# Side-chain replacements in a minibinder against a Peptostreptococcus protein

The target was the type I restriction enzyme R protein N-terminal domain-containing protein from Peptostreptococcus.

Target sequence: MSKELVKDRVVEYLIQELGVPEEMIEIDTPLSEYEEGVEGTIDITVTTEDEEGALLPLMIVVCLDDDIELTESVVDGQMDFLELIDESTHVGRMILTNGDQMMYADWNGTELEDEEALPNYNQMLEEYKAVENEYKKYMAEHPECDCGCEDHHHNH

Starting minibinder sequence: PMLKKDYKPVEEMTEEELLEIAYEYFTVYIFQRNPKTGKKEIVPNPDFQEIVYKRFIIPILKRRLKEVQQ

Modelled complex:
């Protein structure tokens, strides 16, 4: 059994069950694309386009071989890598899976309501837009240009 | 939702205080494939979730709180 079989199963699930467009799924993305000099490869990334047309990560999936049970010890052994992904990408959703079992972490605090299913692509887009709108409202109330641009260079 | 910037310095927070924030802003589920239906189902495992929160979510939360407090 191989990690590549798990990756194939997850990609099929993303497309068929979560409605992710195939063109929005990246495979084997180097972490260095997010943060220069960082080593590591992301198995699967679900993306969206931002307002400038750049691709942004919505969800990252880390795959294990399908015969590796997702125990507390195995999850603990992946923590440094998952934390590195969060630091490099700031993605709001991460999955660790062997194809049968899945640890899903969502930093938006959204509870799954029914069907015990992950958010679909449209729900992920809606959450991204809501967070972006909340950020825009905050920045409108706290303009960045006021933080030091007009100070007289005495005591910043 | 955005993390609040009015929290006290992260270095002054207890683990209990951090966990309370973590449960508000992060959701962790464990899923298992049902062999009869092929569907993924949430498997309740509070001890496993607690370890994941303490060992995985708390380090992330601390970093993100520091970023907001800048």
């Amino acid at each position: 059994m191989s990690k590549e079989l798990v990756k194939d199963r997850v990609v099929e699930y993303l497309i068929q069950e979560l409605g992710v467009p195939e063109e929005m799924i990246e495979i084997d993305t180097p972490l260095s694309e997010y943060e220069e000099g960082v080593e590591g490869t992301i198995d699967i990334t679900v993306t969206t386009e931002d307002e400038e047309g750049a691709l942004l990560p919505l969800m990252i999936v880390v795959c294990l071989d399908d015969d590796i049970e997702l125990t507390e010890s195995v999850v603990d052994g992946q923590m440094d890598f998952l934390e590195l992904i969060d630091e490099s990408t700031h993605v709001g959703r991460m999955i660790l899976t062997n194809g049968d079992q899945m640890m899903y972490a969502d930093w938006n605090g959204t509870e799954l309501e029914d069907e015990e299913a992950l958010p679909n692509y449209n729900q992920m887009l809606e959450e991204y837009k809501a967070v972006e709108n909340e950020y825009k409202k905050y920045m409108a109330e706290h303009p960045e240009c006021d933080c030091g641009c007009e100070d007289h260079h005495h005591n910043h | 939702p955005m993390l609040k910037k009015d929290y006290k310095p992260v270095e002054e927070m207890t683990e209990e205080e951090l966990l309370e924030i973590a449960y508000e802003y992060f959701t962790v589920y464990i899923f298992q494939r049902n062999p009869k239906t092929g569907k993924k189902e949430i498997v309740p495992n509070p001890d496993f979730q607690e370890i994941v929160y303490k060992r995985f979510i708390i380090p992330i939360l601390k970093r993100r709180l520091k970023e907001v407090q800048q």

The structures and outcomes described here are all computed predictions, and none was tested in the laboratory.

## Phe31→Tyr

Replacing Phe31 with tyrosine in the binder's first strand left predicted affinity about the same. Either residue made a backbone hydrogen bond with target Met102 and rested its ring against Met102, Tyr104 and Leu118, although tyrosine lost the contact with target Leu112. The added hydroxyl appeared to offer nothing to this largely nonpolar patch, and the starting sequence remained the working design.

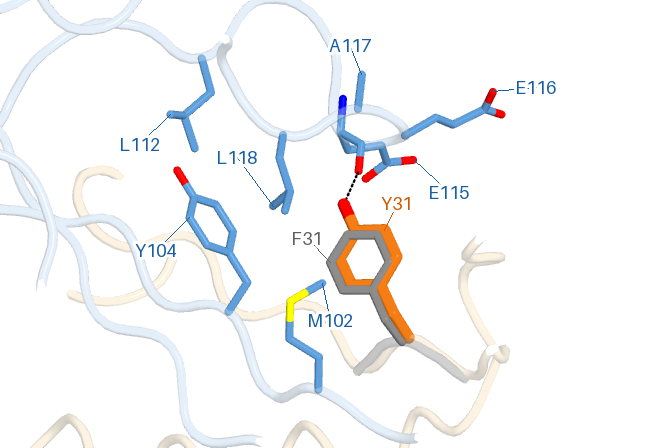
Phe31→Tyr near target Met102, Tyr104, Leu112 and Leu118, with the old side chain in gray, the new one in orange and target residues in blue. The close-ups each come from a single predicted structure, whose polar contacts are dashed; the description keeps to bonds found in a majority of the models.

## Thr27→Asn and Tyr29→Lys

A design combining Thr27→Asn and Tyr29→Lys, both in the first strand, performed on a par with the working design in silico. Backbone pairing with target Asp106 and Tyr104 survived, and Lys29 still lay against target Leu112. The ring contact with Tyr104 disappeared, as did hydrogen bonds to the target backbone at Thr110, Leu112 and, from binder Tyr25, Gly109. The remaining main-chain pairing may have been enough to hold the strand. Neither replacement was kept.

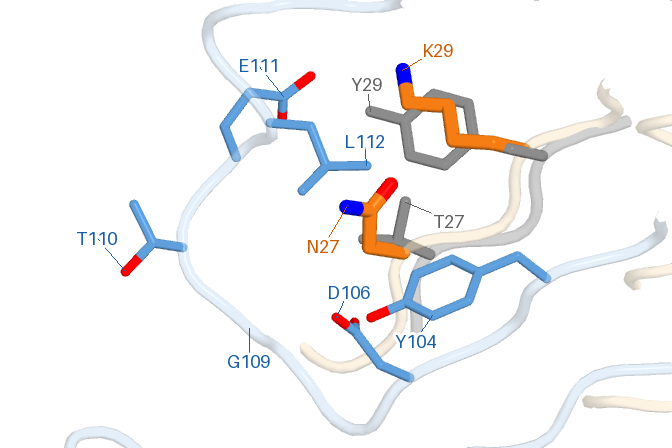
Thr27→Asn and Tyr29→Lys beside target Tyr104, Asp106, Thr110 and Leu112.

## Phe56→Leu

With Phe56→Leu in the binder's second helix, the modelled interaction got stronger. Phenylalanine had touched target Leu82, Met94 and Met103, whereas leucine sat against Met79, Leu82 and Glu83, all on one target helix. Binder Pro59 also came into contact with Glu83. A smaller hydrophobic side chain may have let the two helices fit together better, and this variant became the working design.

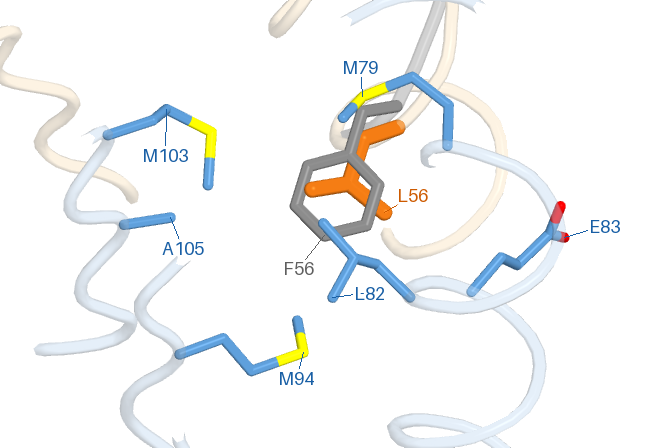
Phe56→Leu among target Met79, Leu82, Glu83, Met94 and Met103.

## Arg63→Phe

Predicted affinity was far lower after Arg63→Phe, further along the second helix. Arginine had formed salt bridges with target Glu83 and Asp86 while leaning on Glu87, and phenylalanine retained only the Glu87 contact. Binder Tyr29 also lost its side-chain contact with target Tyr104. Setting an uncharged ring against this acidic stretch probably removed a valuable electrostatic attraction, and Arg63 was retained.

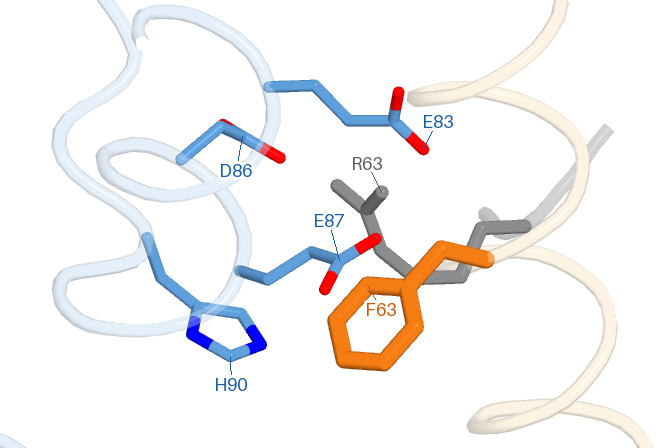
Arg63→Phe facing target Glu83, Asp86, Glu87 and His90.

## Glu24→Leu and Leu56→Asn

The design carrying Glu24→Leu in the first helix and Leu56→Asn in the second underperformed by a wide margin in silico. It could not be placed reliably on the target, so its contacts were unknown. Beforehand, Glu24 had only grazed target Gly109, while Leu56 had nestled against target Met79, Leu82 and Glu83. A polar amide at that partly hydrophobic site is a plausible cause, but the replacements were not tested separately. Both were dropped.

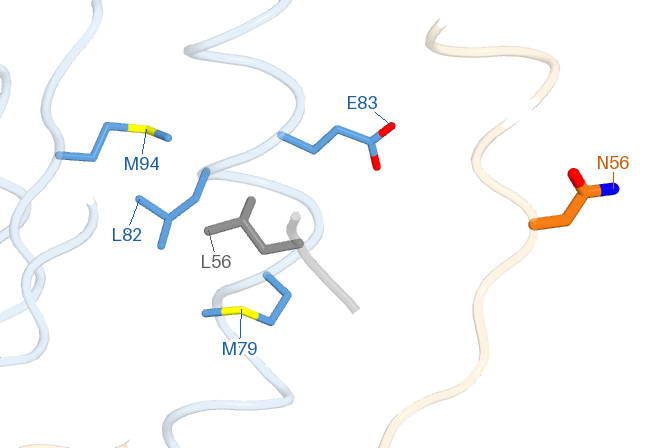
Leu56→Asn, laid onto the working design's pose, with target Met79, Leu82, Glu83 and Met94.

## Arg33→Gln and Leu56→Trp

Pairing Arg33→Gln in the first strand with Leu56→Trp in the second helix made the modelled interaction much weaker. Gln33 kept the backbone hydrogen bond with target Asp100 but gave up arginine's salt bridge and side-chain contact there. Trp56 reached target Met94, Met103 and Ala105 as well as Met79 and Leu82, yet both it and binder Pro59 lost touch with target Glu83.

Binder Lys40 gained a hydrogen bond to the backbone of target Gly99, which evidently did not compensate. The lost charge, the added bulk or both could have been responsible, and the working design stayed as it was.

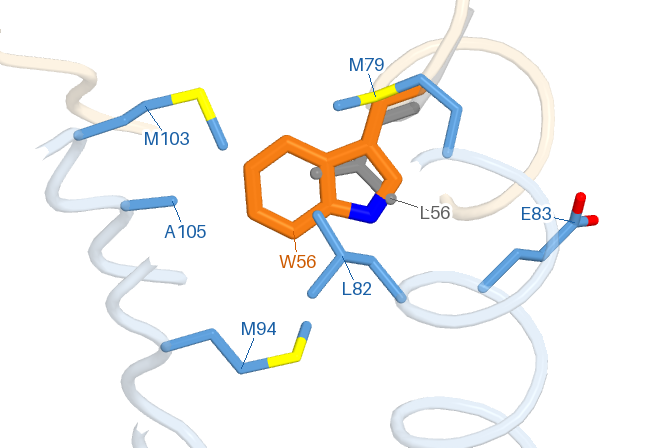
Leu56→Trp among target Met79, Leu82, Glu83, Met94, Met103 and Ala105.

## Phe26→Leu

Phe26→Leu, in the binder loop leading into the first strand, lowered predicted affinity sharply. Phenylalanine had rested against target Trp107, and with leucine no dependable arrangement of the complex emerged. Leucine is also hydrophobic, so the result suggested that the size or flat aromatic face of the ring mattered next to the tryptophan. Phe26 was retained.

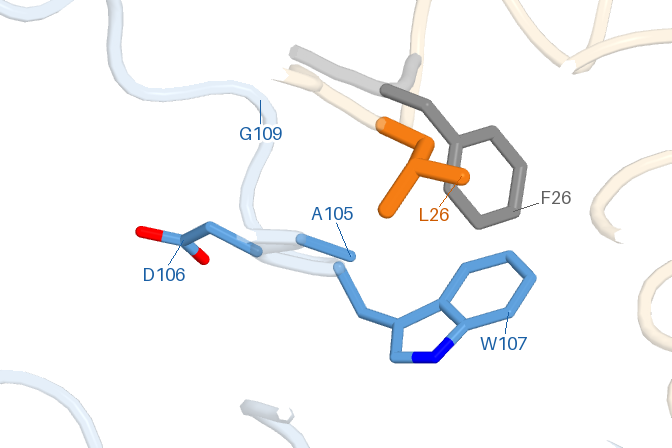
Phe26→Leu near target Ala105, Asp106, Trp107 and Gly109.

## Leu3→Phe and Ile60→Phe

Introducing Leu3→Phe in the N-terminal loop together with Ile60→Phe in the second helix gave a design that greatly underperformed in silico. Leu3 had touched target Trp107 and Ile60 had touched target Asp86, but neither phenylalanine held a consistent contact. The binder shifted, breaking the backbone hydrogen bonds from its Tyr25 to target Asn108 and Gly109 and separating its Leu56 from target Met79. One or both rings may have been too large for the available space, and neither was carried forward.

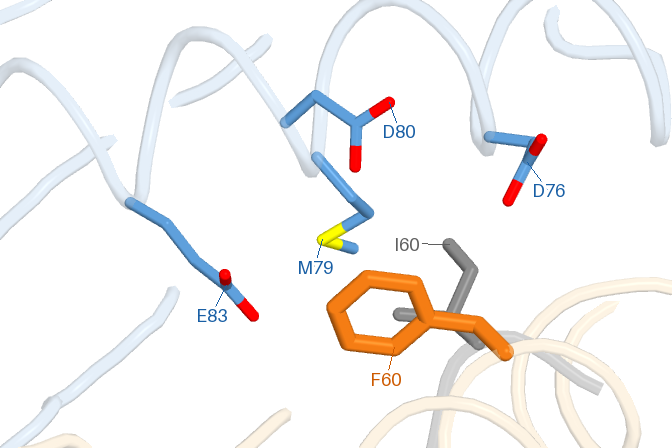
Ile60→Phe, with the old binder laid onto the new pose, near target Asp76, Met79, Asp80 and Glu83.

## Thr27→Asp

When Thr27 in the first strand was replaced with aspartate, the modelled interaction became far weaker. Threonine had paired through its backbone with target Asp106, while the variant yielded no trustworthy binding geometry. Repulsion between the new carboxylate and Asp106 is a reasonable inference, particularly since the similarly sized but neutral asparagine had been tolerated in an earlier paired design. The replacement was discarded.

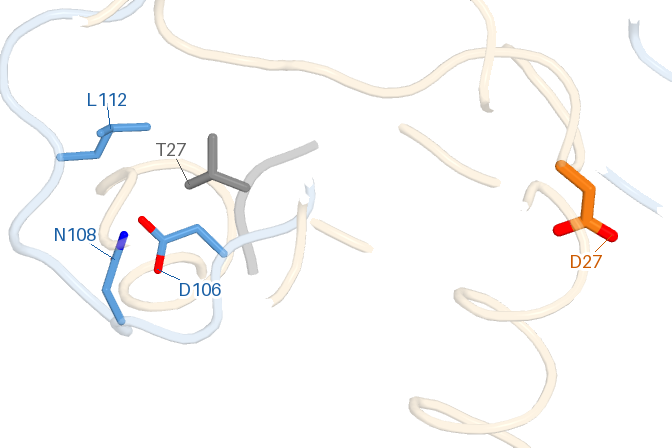
Thr27→Asp, laid onto the working design's pose, with target Asp106, Asn108 and Leu112.

## Lys40→Phe and Asp47→Lys

A design with Lys40→Phe in the second strand and Asp47→Lys in the second helix outperformed the working design in silico. Where Lys40 had touched only target Met102, phenylalanine spread across Tyr13, Gly99, Asp100 and Met102. Asp47 had placed a negative charge near target Glu72, and lysine turned that pairing into a salt bridge. Elsewhere, binder Phe31 reached target Ala117, and binder Tyr25 lost its backbone bond to target Asn108.

Broader surface coverage and relief of charge repulsion could each have helped, and this comparison did not separate them. Both replacements entered the working design.

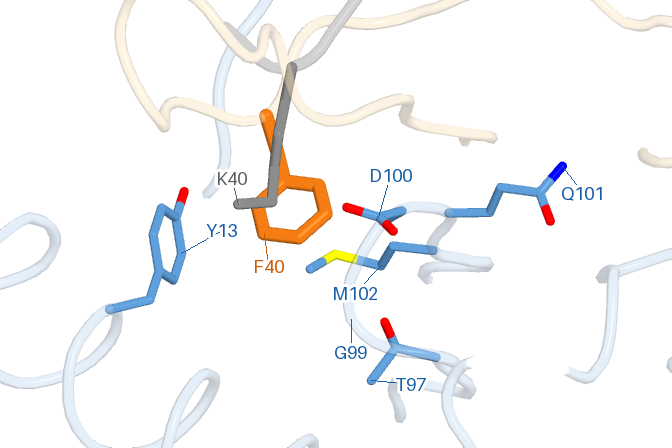
Lys40→Phe beside target Tyr13, Gly99, Asp100 and Met102.

## Lys47→Tyr

Lys47→Tyr, at the helix position just altered, produced no clear change in predicted affinity. Tyrosine merely brushed target Glu72, so the salt bridge was gone, as were the contacts of binder Met2 with target Tyr135 and binder Phe31 with target Ala117. The bridge therefore seemed dispensable, and the preceding gain may have owed more to Phe40 or to removal of the binder's aspartate. Lys47 stayed.

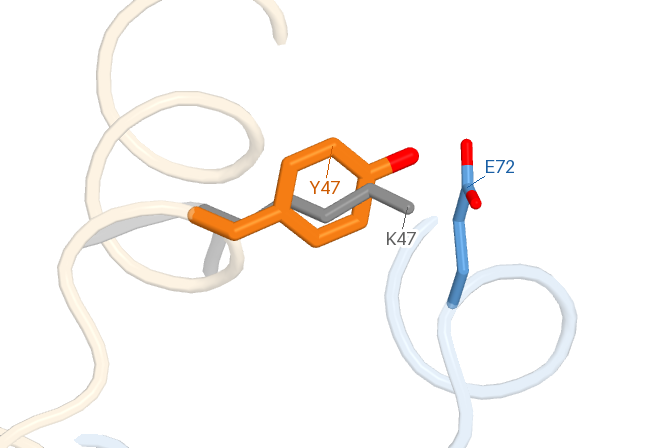
Lys47→Tyr next to target Glu72.

## Thr27→Asn

Made alone in the first strand, Thr27→Asn raised predicted affinity. Asparagine preserved the backbone pairing with target Asp106 and added hydrogen bonds to that residue's side chain and to the backbone of target Gly109. Binder Tyr25 regained its bond with target Asn108, and binder Ile42 met target Leu112.

An amide can donate hydrogen bonds where aspartate cannot, which would explain their opposite outcomes. The earlier design containing Asn27 lacked these bonds, perhaps because of the accompanying Lys29 or other sequence differences. Asn27 joined the working design.

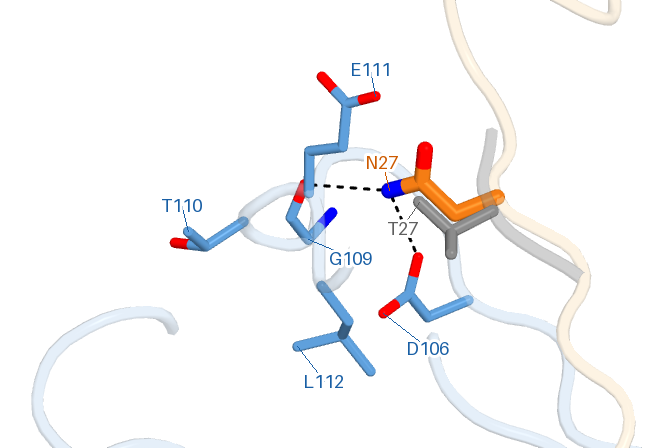
Thr27→Asn alongside target Asp106, Gly109 and Thr110.

## Gln32→Met

The modelled interaction was essentially unchanged by Gln32→Met in the first strand. Glutamine's hydrogen bond to the backbone of target Asp100 gave way to a contact between methionine and target Gln101. The polar bond and the new close packing may have been of similar value, and the working design kept Gln32.

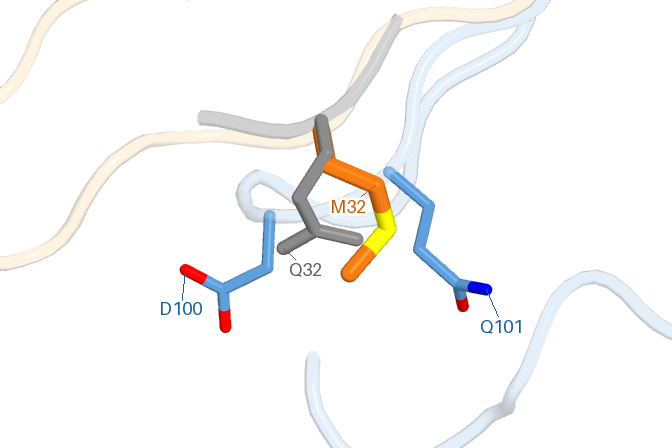
Gln32→Met beside target Asp100 and Gln101.

## Phe31→Tyr in the updated working design

Repeated in the updated sequence, Phe31→Tyr roughly matched the working design in silico. Tyrosine maintained the backbone bond to target Met102 and the ring contacts with Met102, Tyr104 and Leu118. It no longer reached target Ala117, and binder Ile42 parted from target Leu112. The site again appeared to accept either ring without rewarding the hydroxyl, so Phe31 remained.

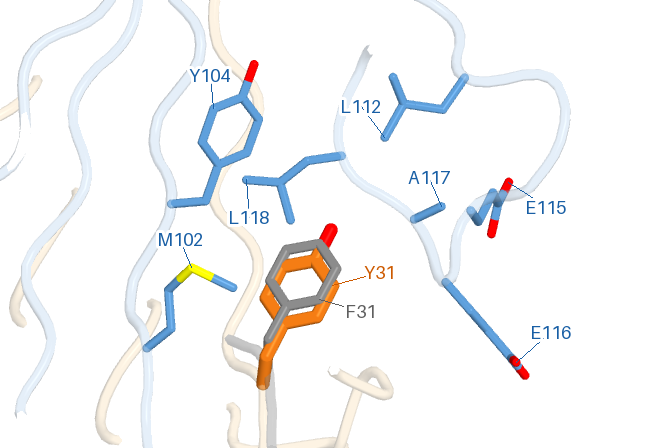
Phe31→Tyr among target Met102, Tyr104, Leu112, Ala117 and Leu118.

## Arg63→Lys

After Arg63→Lys in the second helix, predicted affinity held about level. Arginine had formed salt bridges with target Glu83 and Asp86, and lysine formed them with Glu83 and Glu87. Set beside the large loss with phenylalanine, this suggested that positive charge mattered more here than the exact acidic partner. The working design kept Arg63.

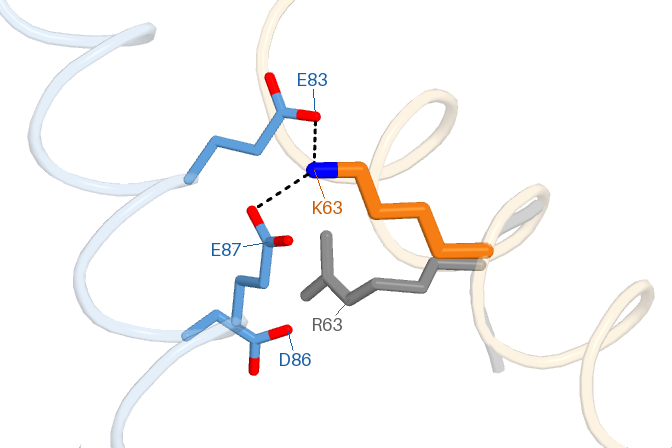
Arg63→Lys facing target Glu83, Asp86 and Glu87.

## Glu67→Ile

Near the end of the second helix, Glu67→Ile made the modelled interaction neither clearly stronger nor clearly weaker. Glutamate had made only glancing contact with target His90 and Glu150, and isoleucine found no lasting partner. The position probably lay too far toward the rim of the interface to matter much, and the replacement was not adopted.

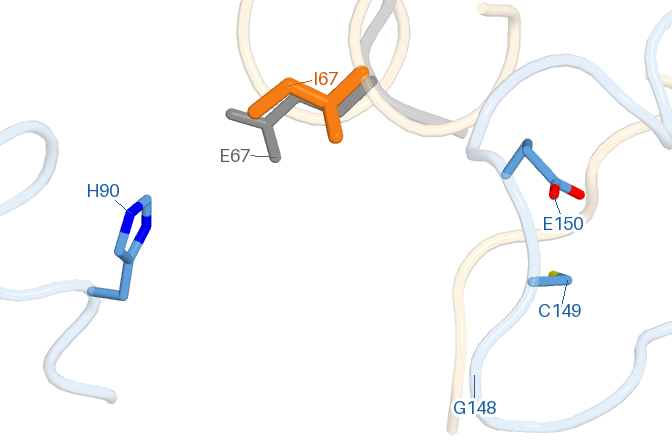
Glu67→Ile near target His90, Gly148, Cys149 and Glu150.

## Lys39→Leu and Phe48→Leu

Combining Lys39→Leu in the second strand with Phe48→Leu in the second helix gave higher predicted affinity. Leu39 lay against target Glu17, as lysine had. Leu48 kept phenylalanine's contacts with target Glu72 and Val75 but not those with Leu70 and Thr71. Further along the helix, binder Ile51 reached target Asp76 and binder Val52 reached target Met79, while in the first strand Tyr29 lost its ring contact with target Tyr104.

The smaller side chain at position 48 may have let the helix settle closer, although a contribution from Leu39 could not be excluded. Both replacements were carried forward.

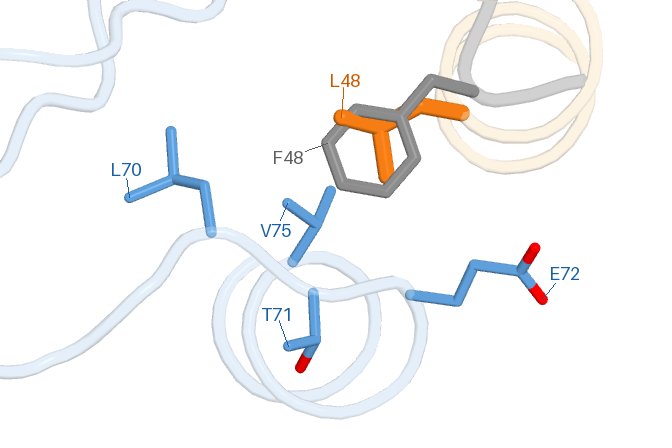
Phe48→Leu beside target Leu70, Thr71, Glu72 and Val75.

## The resulting design and the target's preferences

The best design of the series carried Thr27→Asn, Lys39→Leu, Lys40→Phe, Asp47→Lys, Phe48→Leu and Phe56→Leu. It far outperformed the starting design in silico, and its interface was predicted with confidence.

Final minibinder sequence: PMLKKDYKPVEEMTEEELLEIAYEYFNVYIFQRNPKTGLFEIVPNPKLQEIVYKRLIIPILKRRLKEVQQ

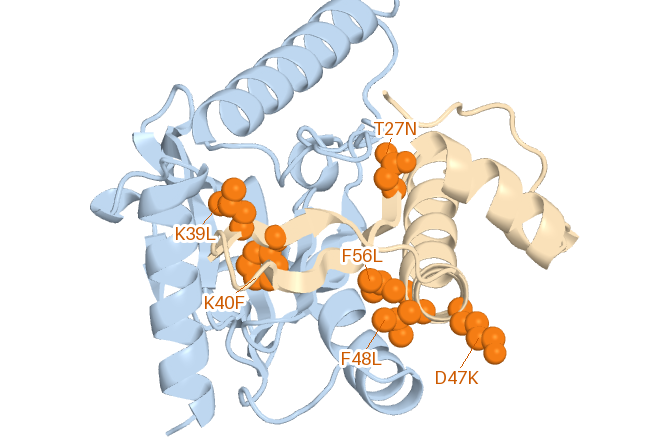
The whole final complex, with the target in pale blue, the binder in pale orange and side chains that differ from the start as orange spheres.

The predictions favored a binder strand whose backbone at positions 27, 29, 31 and 33 pairs with target Asp106, Tyr104, Met102 and Asp100. Around it, they favored a neutral hydrogen-bonding amide at 27, either phenylalanine or tyrosine at 31, and an aromatic ring at 26 against target Trp107. Phenylalanine at 40, near target Tyr13 and Met102, and leucine at 39 belonged to improved designs, though each was tested only as part of a pair.

Along the binder's second helix, the predictions favored medium-sized aliphatic side chains, most clearly leucine at 56 and more tentatively leucine at 48 and isoleucine at 60. Position 63 called for a positive charge facing the target's acidic Glu83, Asp86 and Glu87, while 47 accepted lysine or tyrosine and 32 and 67 tolerated the changes tried.

The clearest things to avoid were a negative charge at 27, loss of the ring at 26 and loss of the positive charge at 63. Paired replacements also cast doubt on a polar or very bulky residue at 56, larger side chains at 3 and 60, and removal of the arginine at 33.